Target, acyl carrier protein: MDDRSTLRVETDDGNAGRATTQSACRAYGAGFLNEDEVTARVVSVVKNFAKVDASKVTATSAFAGDLGLDSLDTVEVVMAMEEEFAVEIPDAEADKIQSIPEAVSYLAANPNAK

Starting minibinder: SPAAARVAAERARLARLMRRFREKFPLMAARRFARDKYGIEIPPSDPVAIRRGLELFLRKIREKNERRIEREARQ

The predicted pose of the binder on its target:
């Protein structure tokens, strides 16, 4: 038996019954969005693109390599994420976002994301 | 006609989208388009190349969407 079975203690801290309390106060920067919530919302945004095969969209998908999105599609995806999360993504940061994990990393670390 | 109103609304949406690309994401739009279309890496510090790439990107967006809008208006 590997010792890795005990390493999972770190992952259980976020889900215990806190799901719905503070939605009305998010505009004040009451805290950063939960990363699992951000992932689900980003996946949903990407699945809504007509060119995208929704069954291929996962939490780890690359826009071009996995989903076949071209440069035009990817710029539109970034704009859709701005609308979904009510944030303005700086051009230099948007230029770095080429996959769902990269989008999630930026949005989850952005205190203005709603 | 309802179809003509829908076409006009789509063209207005396209114009707003193109204006937003020009104002918000000239760097990303130009660099990704040049890489995707021509295999060229525009340096972020080259404003002439960025402006040229942005205008080519916007031209492509307009052409693609105008064809789609015209096709849908016939159906």
């Amino acid at each position: 038996m590997d010792d890795r079975s005990t390493l999972r203690v770190e992952t259980d801290d976020g889900n215990a019954g806190r799901a719905t309390t503070q939605s009305a106060c998010r505009a004040y920067g009451a805290g950063f969005l939960n990363e699992d919530e951000v992932t689900a919302r980003v996946v949903s945004v990407v699945k809504n693109f007509a060119k995208v095969d929704a069954s291929k969209v996962t939490a780890t998908s690359a826009f071009a390599g996995d989903l076949g999105l071209d440069s035009l599609d990817t710029v539109e995806v970034v704009m859709a994420m701005e609308e979904e999360f009510a944030v303005e993504i700086p051009d230099a940061e948007a230029d770095k976002i080429q996959s769902i994990p990269e989008a999630v990393s930026y949005l989850a670390a952005n205190p203005n994301a709603k | 006609s309802p179809a003509a109103a829908r076409v006009a609304a789509e063209r207005a949406r396209l114009a707003r989208l193109m204006r937003r690309f020009r104002e918000k994401f000239p760097l990303m739009a130009a660099r990704r388009f040049a890489r995707d279309k021509y295999g060229i890496e525009i340096p972020p510090s080259d404003p002439v190349a960025i402006r040229r790439g942005l205008e080519l990107f916007l031209r492509k967006i307009r052409e693609k969407n105008e064809r789609r809008i015209e096709r849908e208006a016939r159906q």

Every structure and binding outcome described here was predicted by computation rather than measured.

## Candidate 1: I61→F

I61, in helix 3 of the binder, rested against target L72. With phenylalanine in its place, predicted binding was much stronger, and this candidate became the parent, the design on which further changes were made. F61 kept the L72 contact and also reached target E76, suggesting that the larger ring covered more of the target helix.

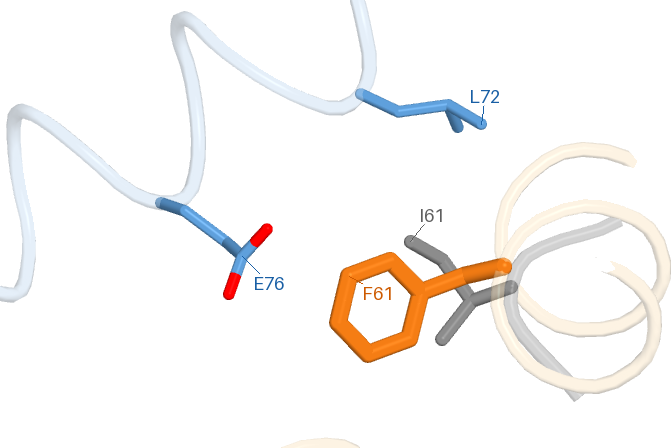
I61→F with target L72 and E76, showing the old side chain in gray, the new one in orange and target residues in blue. These views use one predicted model apiece and draw its polar contacts as dashes; the text goes by what most predictions agree on, which may be fewer bonds.

## Candidate 2: M28→D and R31→H

In binder helix 2, M28 lay against target V75, V78, A94 and D95 and made a backbone hydrogen bond to D91, while R31 formed a salt bridge with D95. The modelled interaction became much weaker when both were replaced, and the parent was kept. Neither new residue held a steady contact. The pose shifted, separating binder F61 from target E76 and bringing binder E23 near the like-charged target D91. Aspartate probably suited this nonpolar, acid-rimmed patch poorly, although the lost salt bridge may also have mattered.

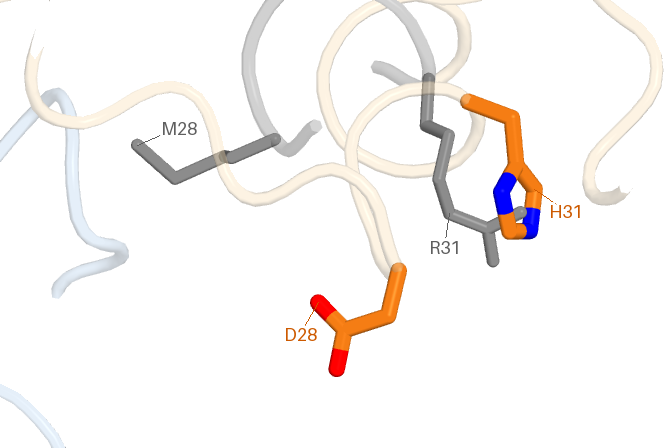
M28→D and R31→H, with the parent laid onto the new pose and no target residue near enough to draw.

## Candidate 3: K60→A

K60, in binder helix 3, only grazed target L72. Shortening it to alanine was expected to enhance affinity, and the change was carried forward. A60 sat against L72, where a small, helix-favoring methyl group plausibly fitted better than a long, charged side chain.

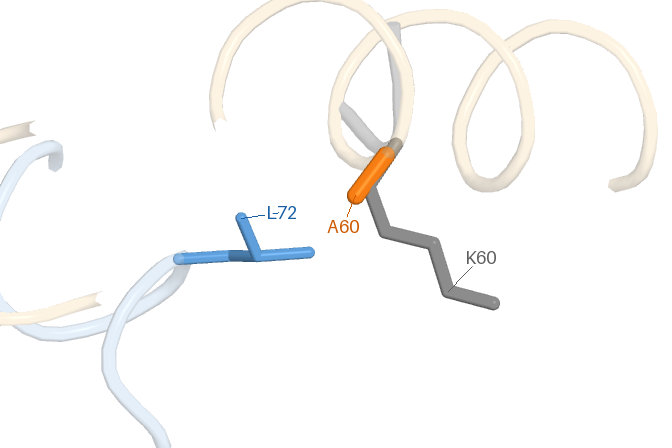
K60→A with target L72.

## Candidate 4: M28→W

Tryptophan replaced binder M28 at its site among target V75, V78, A94 and D95. Predicted binding was much weaker, so methionine stayed. W28 touched the same residues and target D91, but the backbone hydrogen bond to D91 was gone. Binder F25 also lost target V78 and E82, and binder F21 lost target E76. The rigid, bulky ring appeared to disturb the fit of its neighbors.

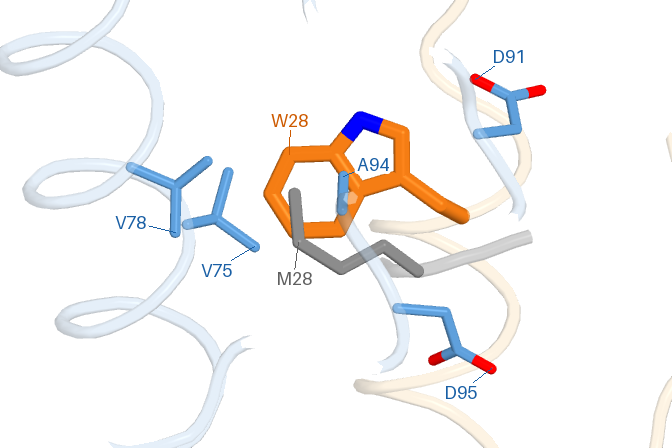
M28→W with target V75, V78, D91, A94 and D95.

## Candidate 5: F25→L and R31→D

F25, in the loop between binder helices 1 and 2, contacted target V78, M79, E82, D91 and A94, and binder R31 paired with target D95. Together, the changes were expected to reduce affinity greatly, and neither was kept. The binder took a different pose, in which L25 had no steady partner and D31 only brushed target D70. Loss of the broad ring, repulsion between D31 and D95, or both could have disfavored the earlier arrangement.

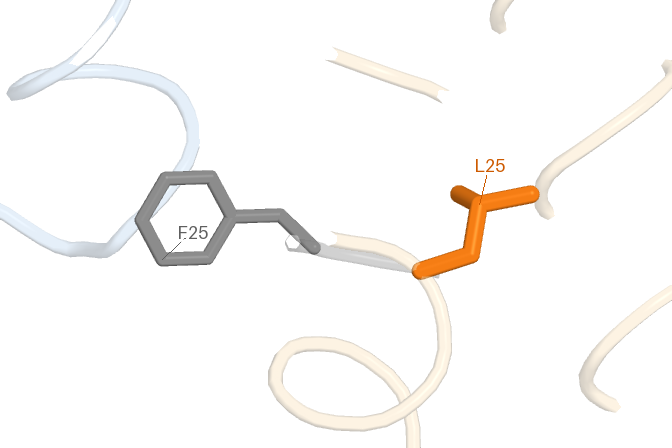
F25→L, with the parent laid onto the new pose and no target residue near enough to draw.

## Candidate 6: M28→I and F57→I

Binder M28 lay over target V75, V78, A94 and D95, while F57, in binder helix 3, met target L72 and V75. Isoleucine at both positions made the modelled interaction much weaker, leaving the parent in place. The binder could not be positioned reliably, so new contacts were uncertain. Isoleucine branches close to the backbone and may have lacked both methionine's reach and phenylalanine's breadth.

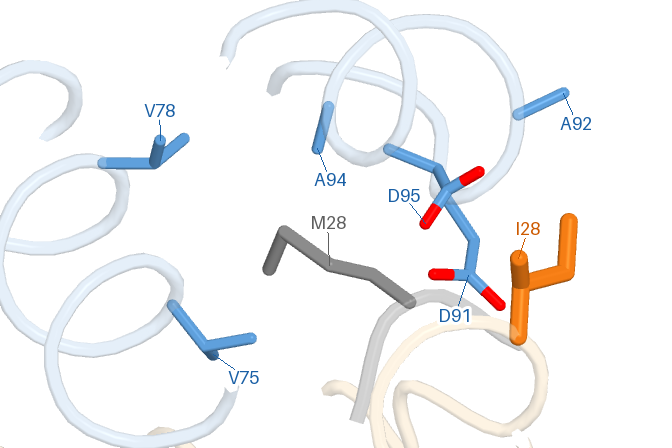
M28→I with target V75, V78, D91, A92, A94 and D95.

## Candidate 7: M28→K and F57→G

The same binder residues, which shared target V75 as a partner, were changed to lysine and glycine. Predicted binding was far weaker than for the parent, which was retained. No dependable pose emerged. On chemical grounds, a charge beside the target's valines and the removal of an aromatic side chain could each have been costly.

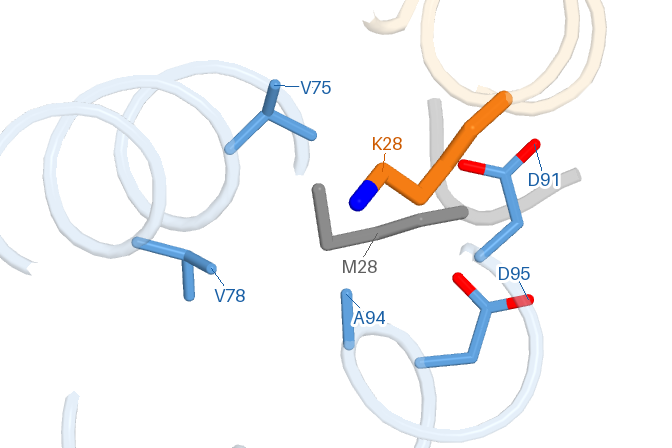
M28→K with target V75, V78, D91, A94 and D95.

## Candidate 8: F61→R

Arginine replaced binder F61, whose ring lay against target L72 and E76. The modelled interaction became much weaker, and F61 was retained. R61 still touched L72 and formed a salt bridge with E76, so the contacts alone did not explain the loss. Since phenylalanine outperformed both isoleucine and arginine, the site probably favored a broad aromatic surface.

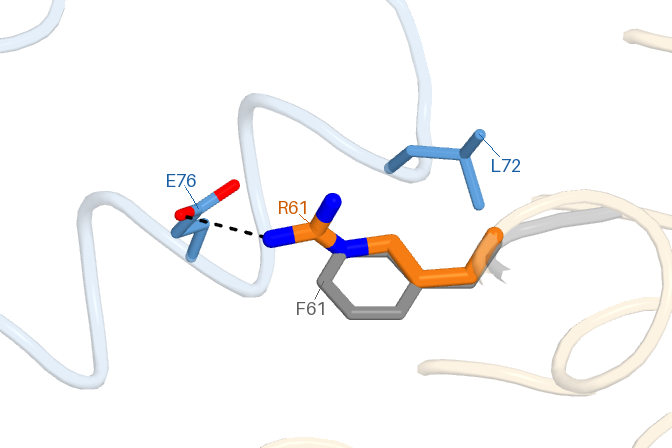
F61→R with target L72 and E76.

## Candidate 9: K24→R and R32→L

K24, in binder helix 1, formed a salt bridge with target E82. R32, in binder helix 2, made hydrogen bonds to target T74 and the backbone of A94, D95 and I97. Predicted binding was stronger with the two changes, and both entered the parent.

R24 kept the salt bridge, touched target E88 and hydrogen-bonded to the backbone of target I89. L32 exchanged the old hydrogen bonds for packing against target S71 and T74. Binder F25, L27 and M28 gained contacts with target V75, D95 and T74, respectively, while binder L17 lost target M79. Arginine's wider reach at position 24 or closer packing around position 32 may have helped, but their effects were not separated.

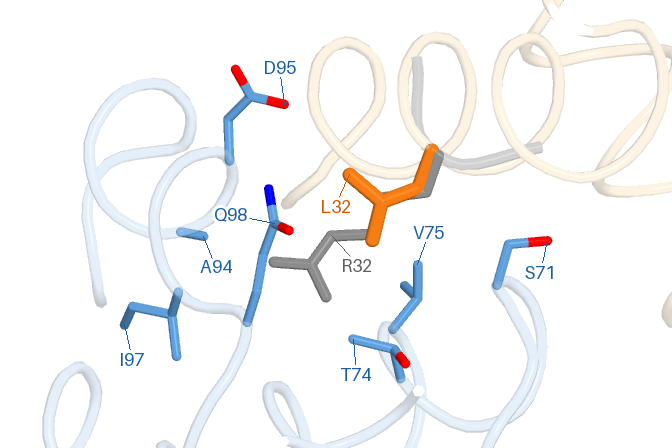
R32→L with target S71, T74, V75, A94, D95, I97 and Q98.

## Candidate 10: F25→W and D36→N

Binder F25 touched target V75, V78, M79, E82, D91 and A94. D36, in binder helix 2, hydrogen-bonded to the side chain and backbone of target S71, close to the like-charged target D70. This pair of changes was expected to reduce affinity sharply and was dropped.

W25 kept the ring's contacts and added a hydrogen bond to the backbone of target I89. N36 touched D70 and S71 without the hydrogen bonds. Binder F21, M28 and F33 lost target E76, T74 and L72, respectively. Crowding by tryptophan or loss of the S71 bonds may have outweighed any relief of charge repulsion.

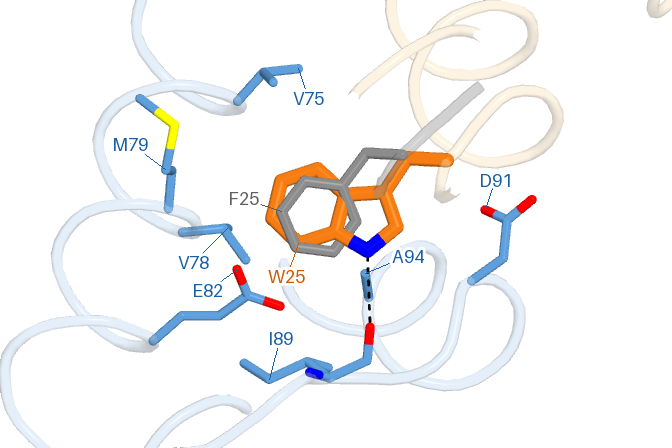
F25→W with target V75, V78, M79, E82, I89, D91 and A94.

## Candidate 11: E10→Q and L27→G

E10, in binder helix 1, had no steady target contact. L27, in binder helix 2, touched target D91, A92 and D95 and made a backbone hydrogen bond to D91. Predicted binding was essentially unchanged, and the parent stood. Q10 also lacked a steady partner, and G27 kept only the hydrogen bond. Binder F25 traded target D91 for I89, and binder R31 lost its packing against D95. The leucine side chain seemed to contribute little.

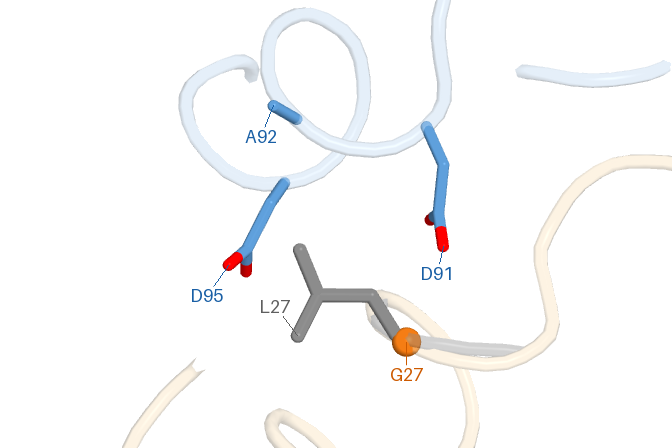
L27→G with target D91, A92 and D95.

## Candidate 12: M28→N

Binder M28, which by then contacted target T74 as well as V75, V78, D91, A94 and D95, became asparagine. This change alone made the modelled interaction much weaker and was not kept. The binder had no reliable placement. A short, polar amide was probably unable to replace methionine's nonpolar packing.

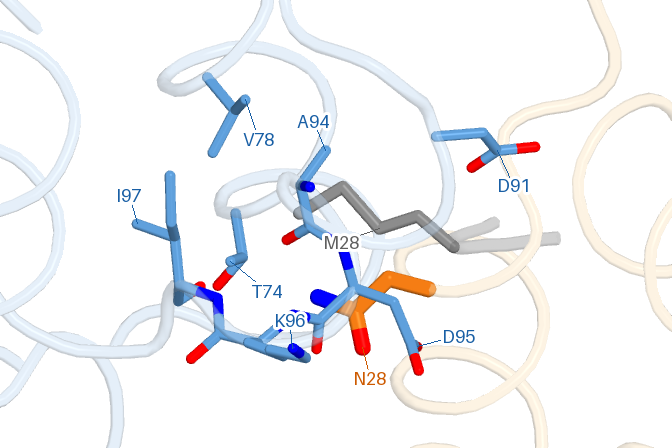
M28→N laid onto the parent's pose, with target T74, V78, D91, A94, D95, K96 and I97.

## Candidate 13: L27→H

Histidine took the place of binder L27, beside target D91, A92 and D95. Expected affinity stayed about the same, and leucine was retained. H27 kept the backbone hydrogen bond and packing with D91 and added another hydrogen bond to it. Binder F25 and R31 lost their packing against D91 and D95, respectively. As with glycine, the result suggested that side-chain identity mattered little here.

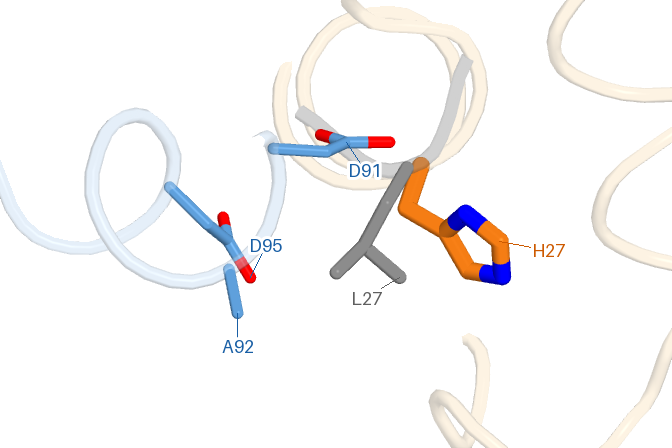
L27→H with target D91, A92 and D95.

## Candidate 14: F21→I and K64→R

F21, in binder helix 1, lay against target V75, E76 and M79, and K64, in binder helix 3, formed a salt bridge with target D73. The modelled interaction became stronger, and both changes were carried forward.

I21 kept V75 and M79. R64 formed salt bridges with target D70, D73 and E76 and touched L72, despite approaching the positive target K51. Binder R20 gained a hydrogen bond to the M79 backbone, while binder F25 and M28 lost target V75 and T74, respectively. Arginine's ability to span several carboxylates offered a plausible explanation, although I21 may also have contributed.

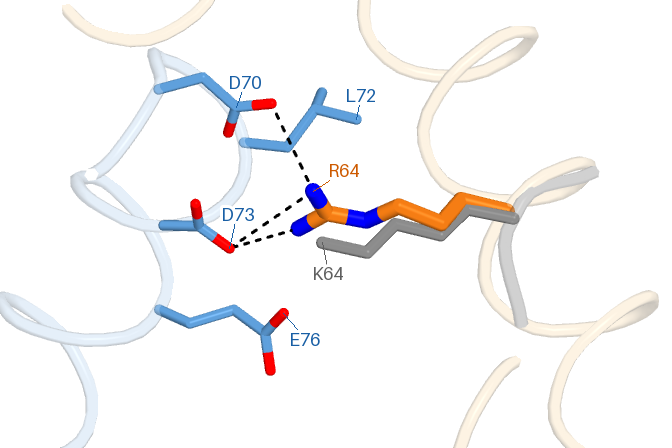
K64→R with target D70, L72, D73 and E76.

## Candidate 15: R20→K and D36→E

R20, in binder helix 1, touched target M79, hydrogen-bonded to its backbone and formed salt bridges with target E82 and E83. Binder D36 bonded to target S71 near D70. These changes left predicted binding about level and were not adopted. K20 kept only the M79 packing and E82 salt bridge, and binder F25 lost target D91. E36 preserved the S71 hydrogen bonds and touched D70. Conserving both charges and the S71 bonds may have been sufficient.

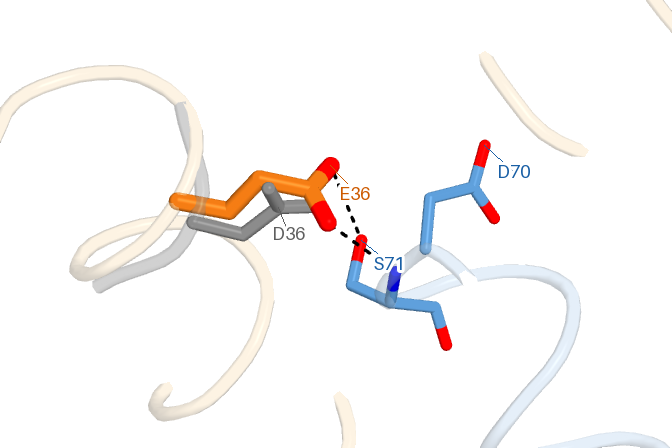
D36→E with target D70 and S71.

## Candidate 16: F25→M and F57→G

Both replaced binder residues were aromatic: F25 contacted target V78, M79, E82, D91 and A94, and F57 contacted target L72 and V75. Predicted binding was much weaker, and the parent was kept. M25 touched only V75, M79 and A94, and G57 scarcely reached L72. Nearby contacts rearranged, with binder A29 meeting L72 as binder F33 left it, and binder R20 losing its hydrogen bond to M79. Reduced aromatic packing at either position or both was the likely cause.

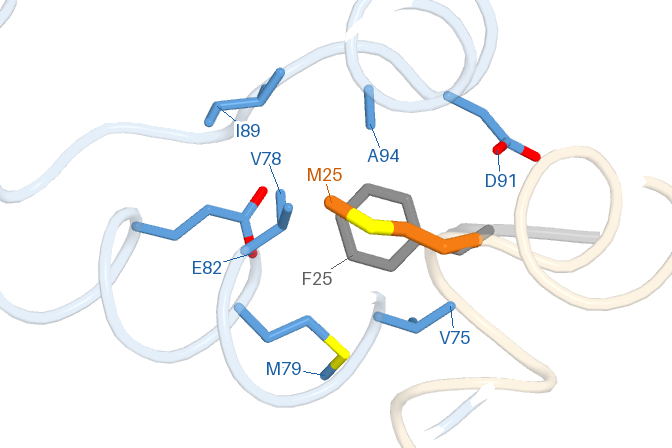
F25→M with target V75, V78, M79, E82, I89, D91 and A94.

## Final design and target preferences

Candidate 14 was the best overall, combining F21→I, K24→R, R32→L, K60→A, I61→F and K64→R. Its predicted binding was much stronger than that of the starting design, and its interface was modelled with confidence.

Final sequence: SPAAARVAAERARLARLMRRIRERFPLMAARLFARDKYGIEIPPSDPVAIRRGLELFLRAFRERNERRIEREARQ

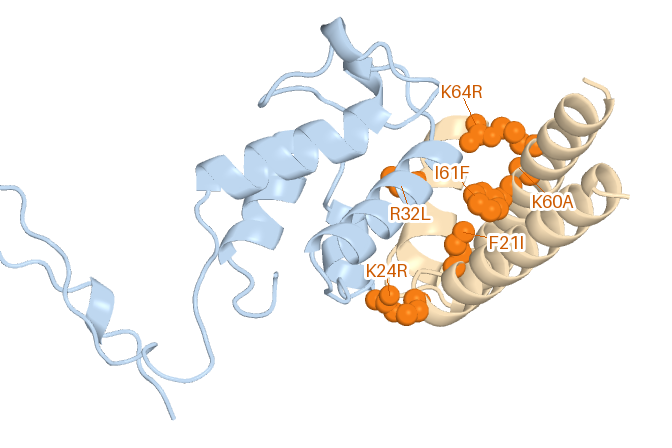
The final complex, with the target in pale blue, the binder in pale orange and side chains that differ from the start as orange spheres.

The predictions favored a nonpolar binder surface over target L72, V75, V78, M79 and A94. Single changes supported flexible methionine at binder position 28, small alanine at 60 and aromatic phenylalanine at 61. Paired changes were consistent with phenylalanine at 25 and 57, isoleucine at 21 and leucine at 32. Around this core, the favored design met the target's acidic residues with arginines at 20, 24, 31 and 64, and target S71 with an acidic side chain at 36. Position 27 was tolerant, and K20 with E36 served about as well as R20 with D36.

The predictions argued against bulky or polar replacements for binder M28, against arginine at 61 despite its salt bridge, and against every tested combination that replaced F25, R31 or F57.